User: The target is an archaeal DUF2283 domain-containing protein.

Target sequence: MTEDDGDGVTARYYEAGGERVLTFERDGRTAALAQNSEGYAMVTVRPDPDGDELERYYGFDMALDHAAERLGVHVADLPVPDEAADMGM

Starting nanobody, numbered sequentially along the chain: QVQLVESGGGLVQAGGSLRLSCAASGITFDDHTLAWYRQDPGKQRALVARIGVYGRTRYDDSVKGRFTISRDNAKNTVHLQMNSLKPEDTAVYYCNARSQYTPEEYWGQGTQVTVSS

Backbone model:
């Protein structure tokens, strides 16, 4: 599990249940990005790691933008861990 | 039809610099992750640098601090500034584009970079 913090946003990366999971939290608000570990799957955006899918994207950047919107920050302010940098197709 | 056209390769002495350019047409450039890959003789293509839609960059460890990827969305171009070149950087360099919204991926024809001692 890897954790970064930037601009009041906490990010965590882990792999579980056949998925790569990147979560963000700010002031009790959360967003999660998930991708199957097989490496060619779309990135899903969820309200939290176990939540229902809100949207899915081929590209990591659009998934990040959706997560940033949920947290009320700019996408550039999300602290993306190195382990998650290659998420997306 | 989509085209990615690389330019700026050539022969350069070790310690020198080159700037690679890739001009894209036939895609919505702003919606693509752009990248440079290299191919050594007899090897598979390897990622050198990637730049996302919002400008977030990633680099292979061997080029960090020496190479800089950038994009110009107004001109539909992506660039690789290659500084402090080493003979080990000799390879064919390919431009790559991946859509944020579809499974499409595109490649350029490649440009040769040769770094002499």
């Amino acid at each position: 599990m890897t954790e970064d913090d930037g601009d009041g946003v906490t990010a965590r990366y882990y792999e579980a249940g056949g998925e790569r999971v990147l979560t963000f939290e700010r002031d009790g608000r959360t967003a999660a990005l998930a991708q199957n570990s097989e490496g060619y799957a779309m990135v899903t955006v969820r309200p939290d790691p176990d939540g229902d899918e809100l949207e899915r994207y081929y590209g990591f950047d659009m998934a990040l933008d959706h997560a940033a919107e949920r947290l009320g920050v700019h996408v550039a302010d999300l602290p993306v861990p190195d382990e998650a940098a290659d998420m997306g197709m | 039809q989509v085209q990615l056209v690389e330019s700026g390769g050539g022969l350069v002495q070790a310690g020198g610099s080159l700037r690679l350019s890739c001009a894209a047409s036939g895609i919505t450039f702003d919606d693509h992750t752009l990248a440079w890959y290299r191919q050594d003789p007899g090897k598979q293509r390897a990622l050198v640098a990637r730049i996302g839609v919002y400008g977030r960059t990633r680099y292979d460890d061997s080029v960090k601090g020496r190479f800089t990827i950038s994009r110009d969305n107004a001109k539909n171009t992506v660039h690789l500034q290659m500084n402090s070149l080493k003979p080990e950087d000799t390879a064919v360099y390919y431009c790559n584009a991946r859509s944020q919204y579809t499974p499409e991926e595109y490649w350029g024809q490649g440009t040769q970079v040769t770094v002499s001692s």

All structures and binding outcomes here are predictions, so experiments might show something different.

Rank the binder variant Asp31→Leu + Tyr54→Phe + Gln100→Glu against the starting design, our first reference.

Model: The variant is predicted to bind more strongly and becomes the reference. Phe54 keeps the tyrosine's contacts with target Asp61, Met62, Asp65 and Val75, suggesting the hydroxyl is dispensable. Glu100, like the glutamine, hydrogen-bonds to the backbone of target Asp61 and Met62, though it brings a like charge near Asp61. Binder position 31 makes no lasting contact either way. The contacts do not clearly explain the gain.

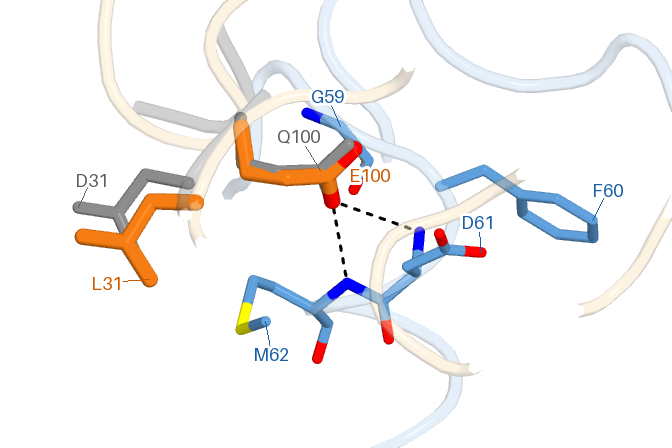
Gln100→Glu and Asp31→Leu with target Gly59 through Met62, showing old side chains in gray, new ones in orange and target residues in blue. Throughout, dashed lines are the polar contacts of just the one model drawn; a bond that most other predictions lack is treated as absent in the text.

User: If Arg56→Phe is adopted, is it worth keeping?

Model: No, predicted binding declines. The arginine hydrogen-bonds to the backbone of target Leu78 and rests against Val80. The ring cannot make that bond and finds no stable contact in this design, which probably accounts for the loss.

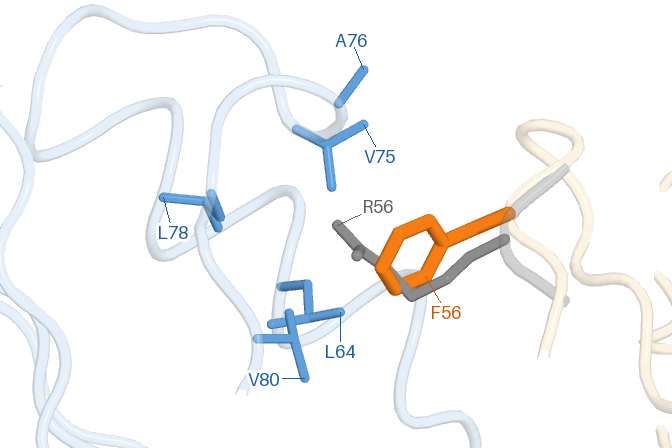
Arg56→Phe with target Leu64, Val75, Leu78 and Val80.

User: True or false: Gly52→Ala + Thr102→Phe boosts predicted affinity.

Model: False; predicted affinity drops sharply. In the reference, Gly52 only grazes target Asp61, and Thr102 grazes target Tyr58. The variant cannot be placed reliably on the target, so crowding by the larger side chains is only a guess.

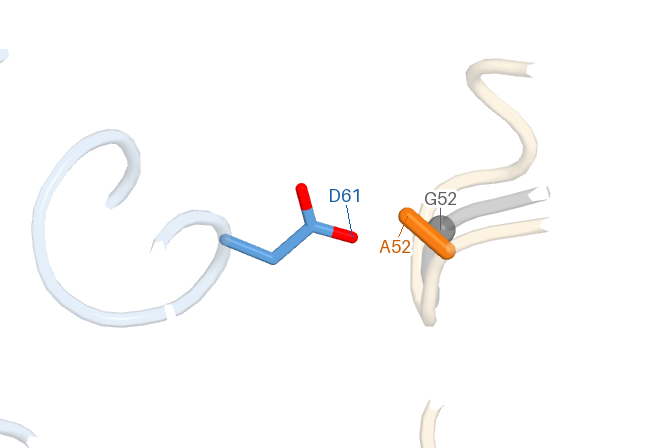
Gly52→Ala with target Asp61.

User: Determine whether modelled binding rises after Arg56→Ser + Arg58→Phe.

Model: No, it is predicted to fall steeply. Ser56 gives up the arginine's contacts with target Leu78 and Val80 and merely brushes Asp61, while Phe58 keeps the contact with target Ala85. Binder Lys64 gains a salt bridge to target Asp82, but the binder's own Asp61 also nears that negative charge. Lost reach at position 56 may contribute.

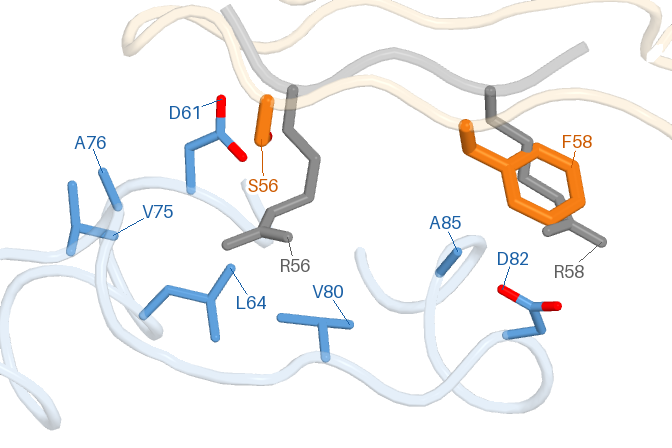
Arg56→Ser + Arg58→Phe with target Asp61, Val80, Asp82 and Ala85.

User: Which ranks higher, Val53→Pro + Arg58→Leu or the reference?

Model: The variant is predicted to be far stronger and is the new reference. Pro53 loses valine's backbone hydrogen bond to target Asp61 but still sits against Asp61 and Met62. Leu58 meets target Asp86 instead of Ala85, and binder Arg56 now hydrogen-bonds to the Ala85 backbone. Proline may stiffen the CDR2 loop in a useful shape, although this step cannot separate the mutations.

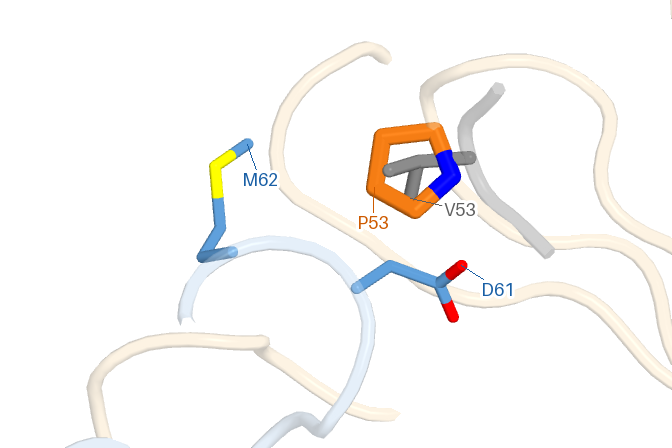
Val53→Pro with target Asp61 and Met62.

User: Is Arg56→Tyr + Arg98→Gln + Tyr101→Ala worth adopting?

Model: No, computed binding declines greatly. Tyr56 adds contacts with target Leu64 and Val80 but lacks the salt bridge that the reference's Arg56 makes with target Asp61. Gln98 loses most of the contact with target Met89, and Ala101 gives up target Tyr57 and Met62. These CDR3 losses may outweigh anything the ring adds.

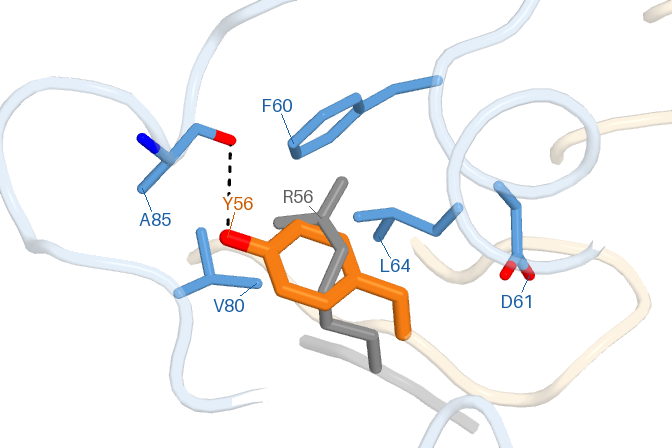
Arg56→Tyr with target Phe60, Asp61, Leu64, Val80 and Ala85.

User: True or false: Leu58→Arg + Thr102→Ile raises expected affinity.

Model: False; expected affinity is much lower. Arg58 trades leucine's contact with target Asp86 for one with Ala85 and a salt bridge to Asp82. Ile102, like threonine, only skims target Tyr58. Exposed salt bridges often yield little because water competes for both charges, but either mutation could be responsible.

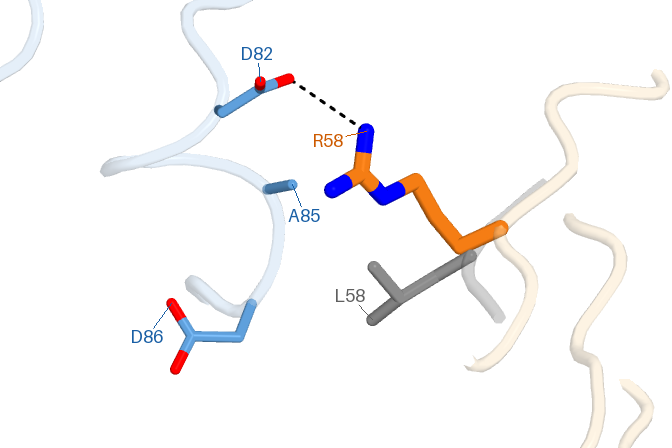
Leu58→Arg with target Asp82, Ala85 and Asp86.

User: Does predicted binding rise after Arg56→Tyr + Ser99→Tyr?

Model: No, it falls heavily in the prediction. Tyr56 again exchanges the salt bridge to target Asp61 for contacts that include Leu64 and Val80. Tyr99 hardly reaches the target despite its size, and neighbouring Glu100 loses its hydrogen bond and packing with target Asp61. Bulk at position 99 may disturb CDR3.

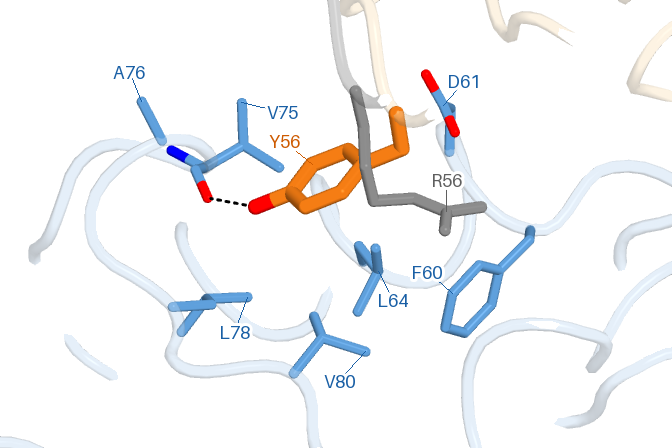
Arg56→Tyr with target Asp61, Leu64, Val75 and Val80.

User: Rank Leu31→Phe + Pro53→Ser + Glu100→Pro against the reference.

Model: The reference is predicted to bind far more strongly. Phe31 settles against target Met62, and Ser53 gains a backbone hydrogen bond to target Asp61. Pro100, however, keeps only the backbone bond to target Tyr58, losing those to Gly59, Asp61 and Met62. Proline has neither a backbone NH nor a polar side chain, making it a likely contributor.

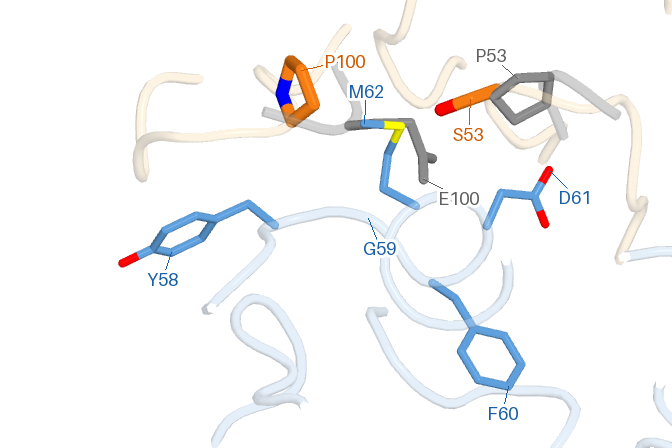
Glu100→Pro and Pro53→Ser with target Tyr58 through Met62.

User: Would Gly52→Ala alone be worth keeping?

Model: No, modelled binding declines severely. Alanine presses against target Asp61, which glycine only grazes, and binder Glu100 loses its packing on that residue. Binder Phe54 gains a backbone bond to it, evidently without compensating. Since this mutation stands alone, it suggests that even a methyl group fits poorly here.

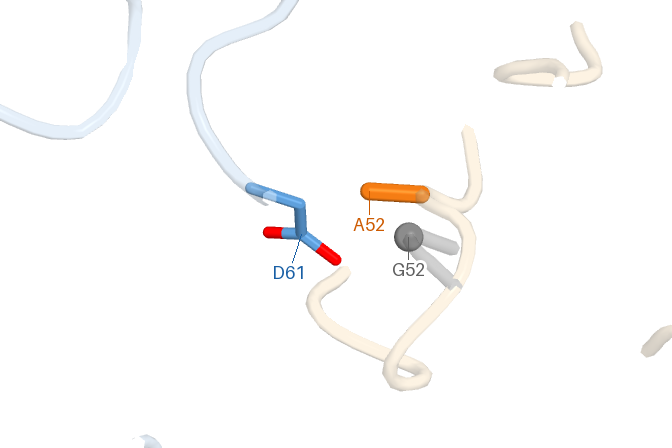
Gly52→Ala with target Asp61.

User: True or false: Asp30→Arg + Arg56→Thr + Tyr101→Trp improves computed affinity.

Model: False; computed affinity goes down a long way. Thr56 hydrogen-bonds to target Asp61 but loses the salt bridge and the contacts with Phe60 and Ala85. Trp101 reaches the same target residues as tyrosine, Tyr57 and Met62, and Arg30 loses a faint contact with target Met62. Little seems to offset the losses at position 56.

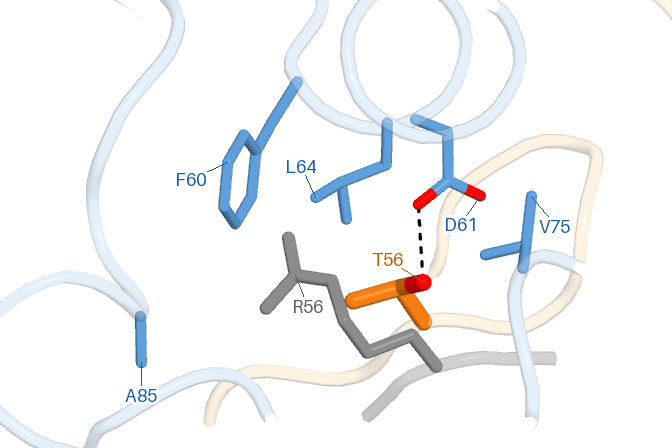
Arg56→Thr with target Phe60, Asp61 and Ala85.

User: Determine whether predicted binding rises after Arg56→Asn + Thr102→Ile + Pro103→Met.

Model: No, a large fall is predicted. The mutations replace Arg56, which engages target Phe60, Asp61 and Ala85, along with Pro103, which lies against target Tyr58, and the peripheral Thr102. No dependable bound arrangement emerges, so the cause remains open.

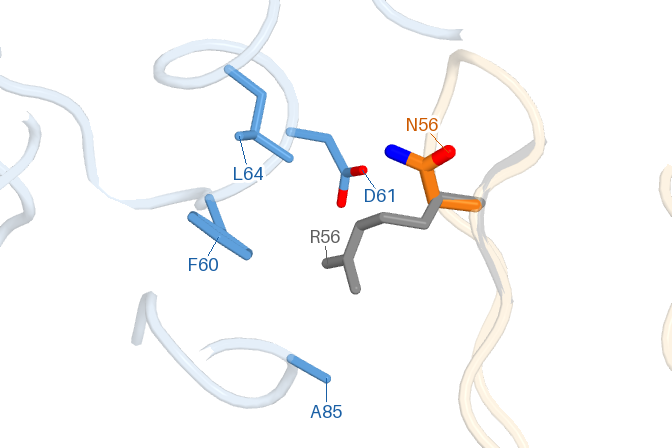
Arg56→Asn, with the variant laid onto the reference's pose, beside target Phe60, Asp61, Leu64 and Ala85.

User: How does Ser99→Gly + Pro103→Asn rank against the reference?

Model: The reference is predicted to be stronger. Asn103 keeps the contact with target Tyr58 and adds a hydrogen bond to Tyr40, while Gly99 stays as marginal as serine. Binder Arg56 loses its links to target Asp61 and Ala85, though Arg50 and Phe54 gain hydrogen bonds. Both mutations could loosen CDR3, raising the cost of ordering it.

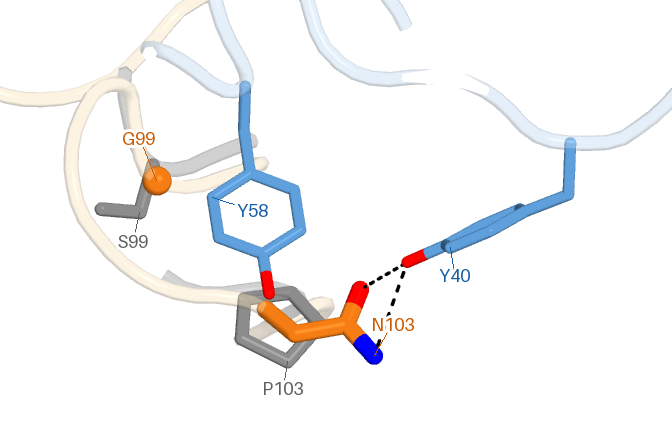
Pro103→Asn and Ser99→Gly with target Tyr40 and Tyr58.

User: If Leu58→Val + Ser99→Gln is adopted, is it worth keeping?

Model: No, predicted binding is much weaker. The shorter Val58 touches target Ala85 rather than Asp86. Gln99 still brushes target Tyr58 but no longer Gly59. These small contact changes do not explain so large a decline.

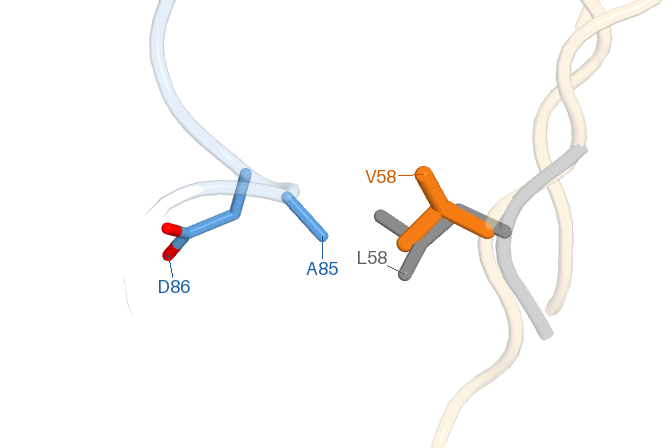
Leu58→Val with target Ala85 and Asp86.

User: True or false: Arg56→Phe boosts the predicted affinity of the current reference.

Model: True, predicted affinity goes up, and this variant becomes the reference. Phe56 gives up the salt bridge but lies against target Asp61 and the hydrophobic Leu64, Val75 and Val80, a natural setting for a nonpolar ring. Binder Arg50 gains hydrogen bonds to the backbone of target Ala85 and Met87, and Phe54 a backbone bond to target Asp61, though these also appear in losing variants.

The same mutation loses in the second step, where the binder differs only in having Val53 and Arg58. Pro53, Leu58 or both apparently let the ring reach this patch.

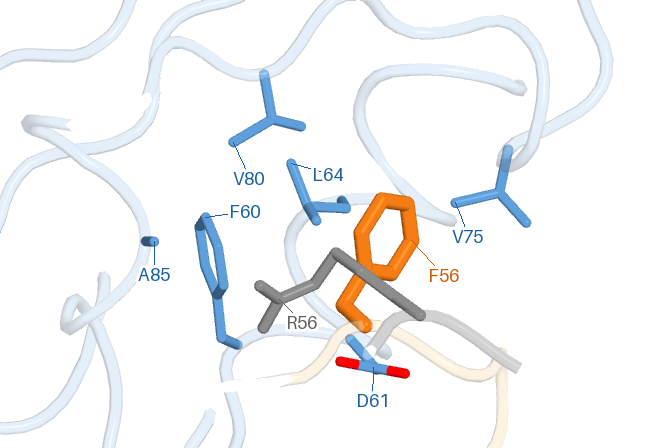
Arg56→Phe with target Asp61, Leu64, Val75 and Val80.

User: Determine whether computed binding rises after Leu31→Ile + Pro53→Ile + Phe56→Arg.

Model: No, computed binding falls sharply. Arg56 retains only target Val80 from the ring's contacts. Ile53 adds a backbone bond to target Asp61, but binder Gly55 loses its own, and Ile31 drifts from target Met62. Binder Arg50 and Tyr101 also let go of target Met87 and Tyr57, respectively. Removing the proline and the ring together plausibly undoes the fit of CDR2.

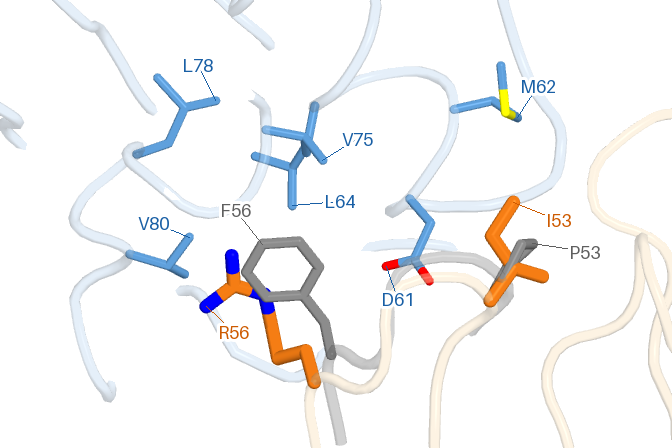
Phe56→Arg and Pro53→Ile with target Asp61, Met62, Leu64, Val75 and Val80.

User: Which design is best overall, and what does this target want from a binder?

Model: The best carries Asp31→Leu + Val53→Pro + Tyr54→Phe + Arg56→Phe + Arg58→Leu + Gln100→Glu. It is predicted to bind far more strongly than the starting design, with a confidently modelled interface.

Final sequence: QVQLVESGGGLVQAGGSLRLSCAASGITFDLHTLAWYRQDPGKQRALVARIGPFGFTLYDDSVKGRFTISRDNAKNTVHLQMNSLKPEDTAVYYCNARSEYTPEEYWGQGTQVTVSS

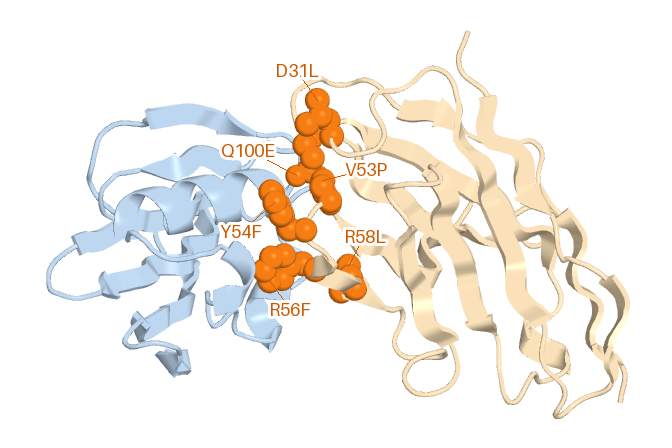
The whole final complex, with the target pale blue, the binder pale orange and side chains that differ from the start as orange spheres.

The predictions favor a binder whose CDR2 and CDR3 converge on target Asp61 and Met62. In CDR2, that means a tiny Gly52 followed by largely nonpolar side chains: Pro53 and Phe54 against that target helix, Phe56 on target Leu64, Val75 and Val80, and Leu58 beside target Ala85 and Asp86. Phe56 helps only in the design that already has Pro53 and Leu58. Hydrogen bonds complete the fit, from the backbone of binder Phe54 and Gly55 to target Asp61, and from binder Arg50 to the backbone of target Ala85 and Met87.

In CDR3, they favor a residue at position 100 that can hydrogen-bond along the target backbone between Tyr58 and Met62, as glutamate and glutamine both do. Around it, binder Arg98 covers target Met89, aromatic Tyr101 covers target Tyr57 and Met62, and Pro103 rests on target Tyr58.

The predictions argue most directly against enlarging binder Gly52. Proline at 100, alanine at 101 and replacements of Pro53, Leu58, Ser99, Thr102 or Pro103 also look unfavorable, though they appear only in combination with other mutations. An added salt bridge or hydrogen bond is not enough by itself, since several variants gain one and are still predicted to bind more weakly.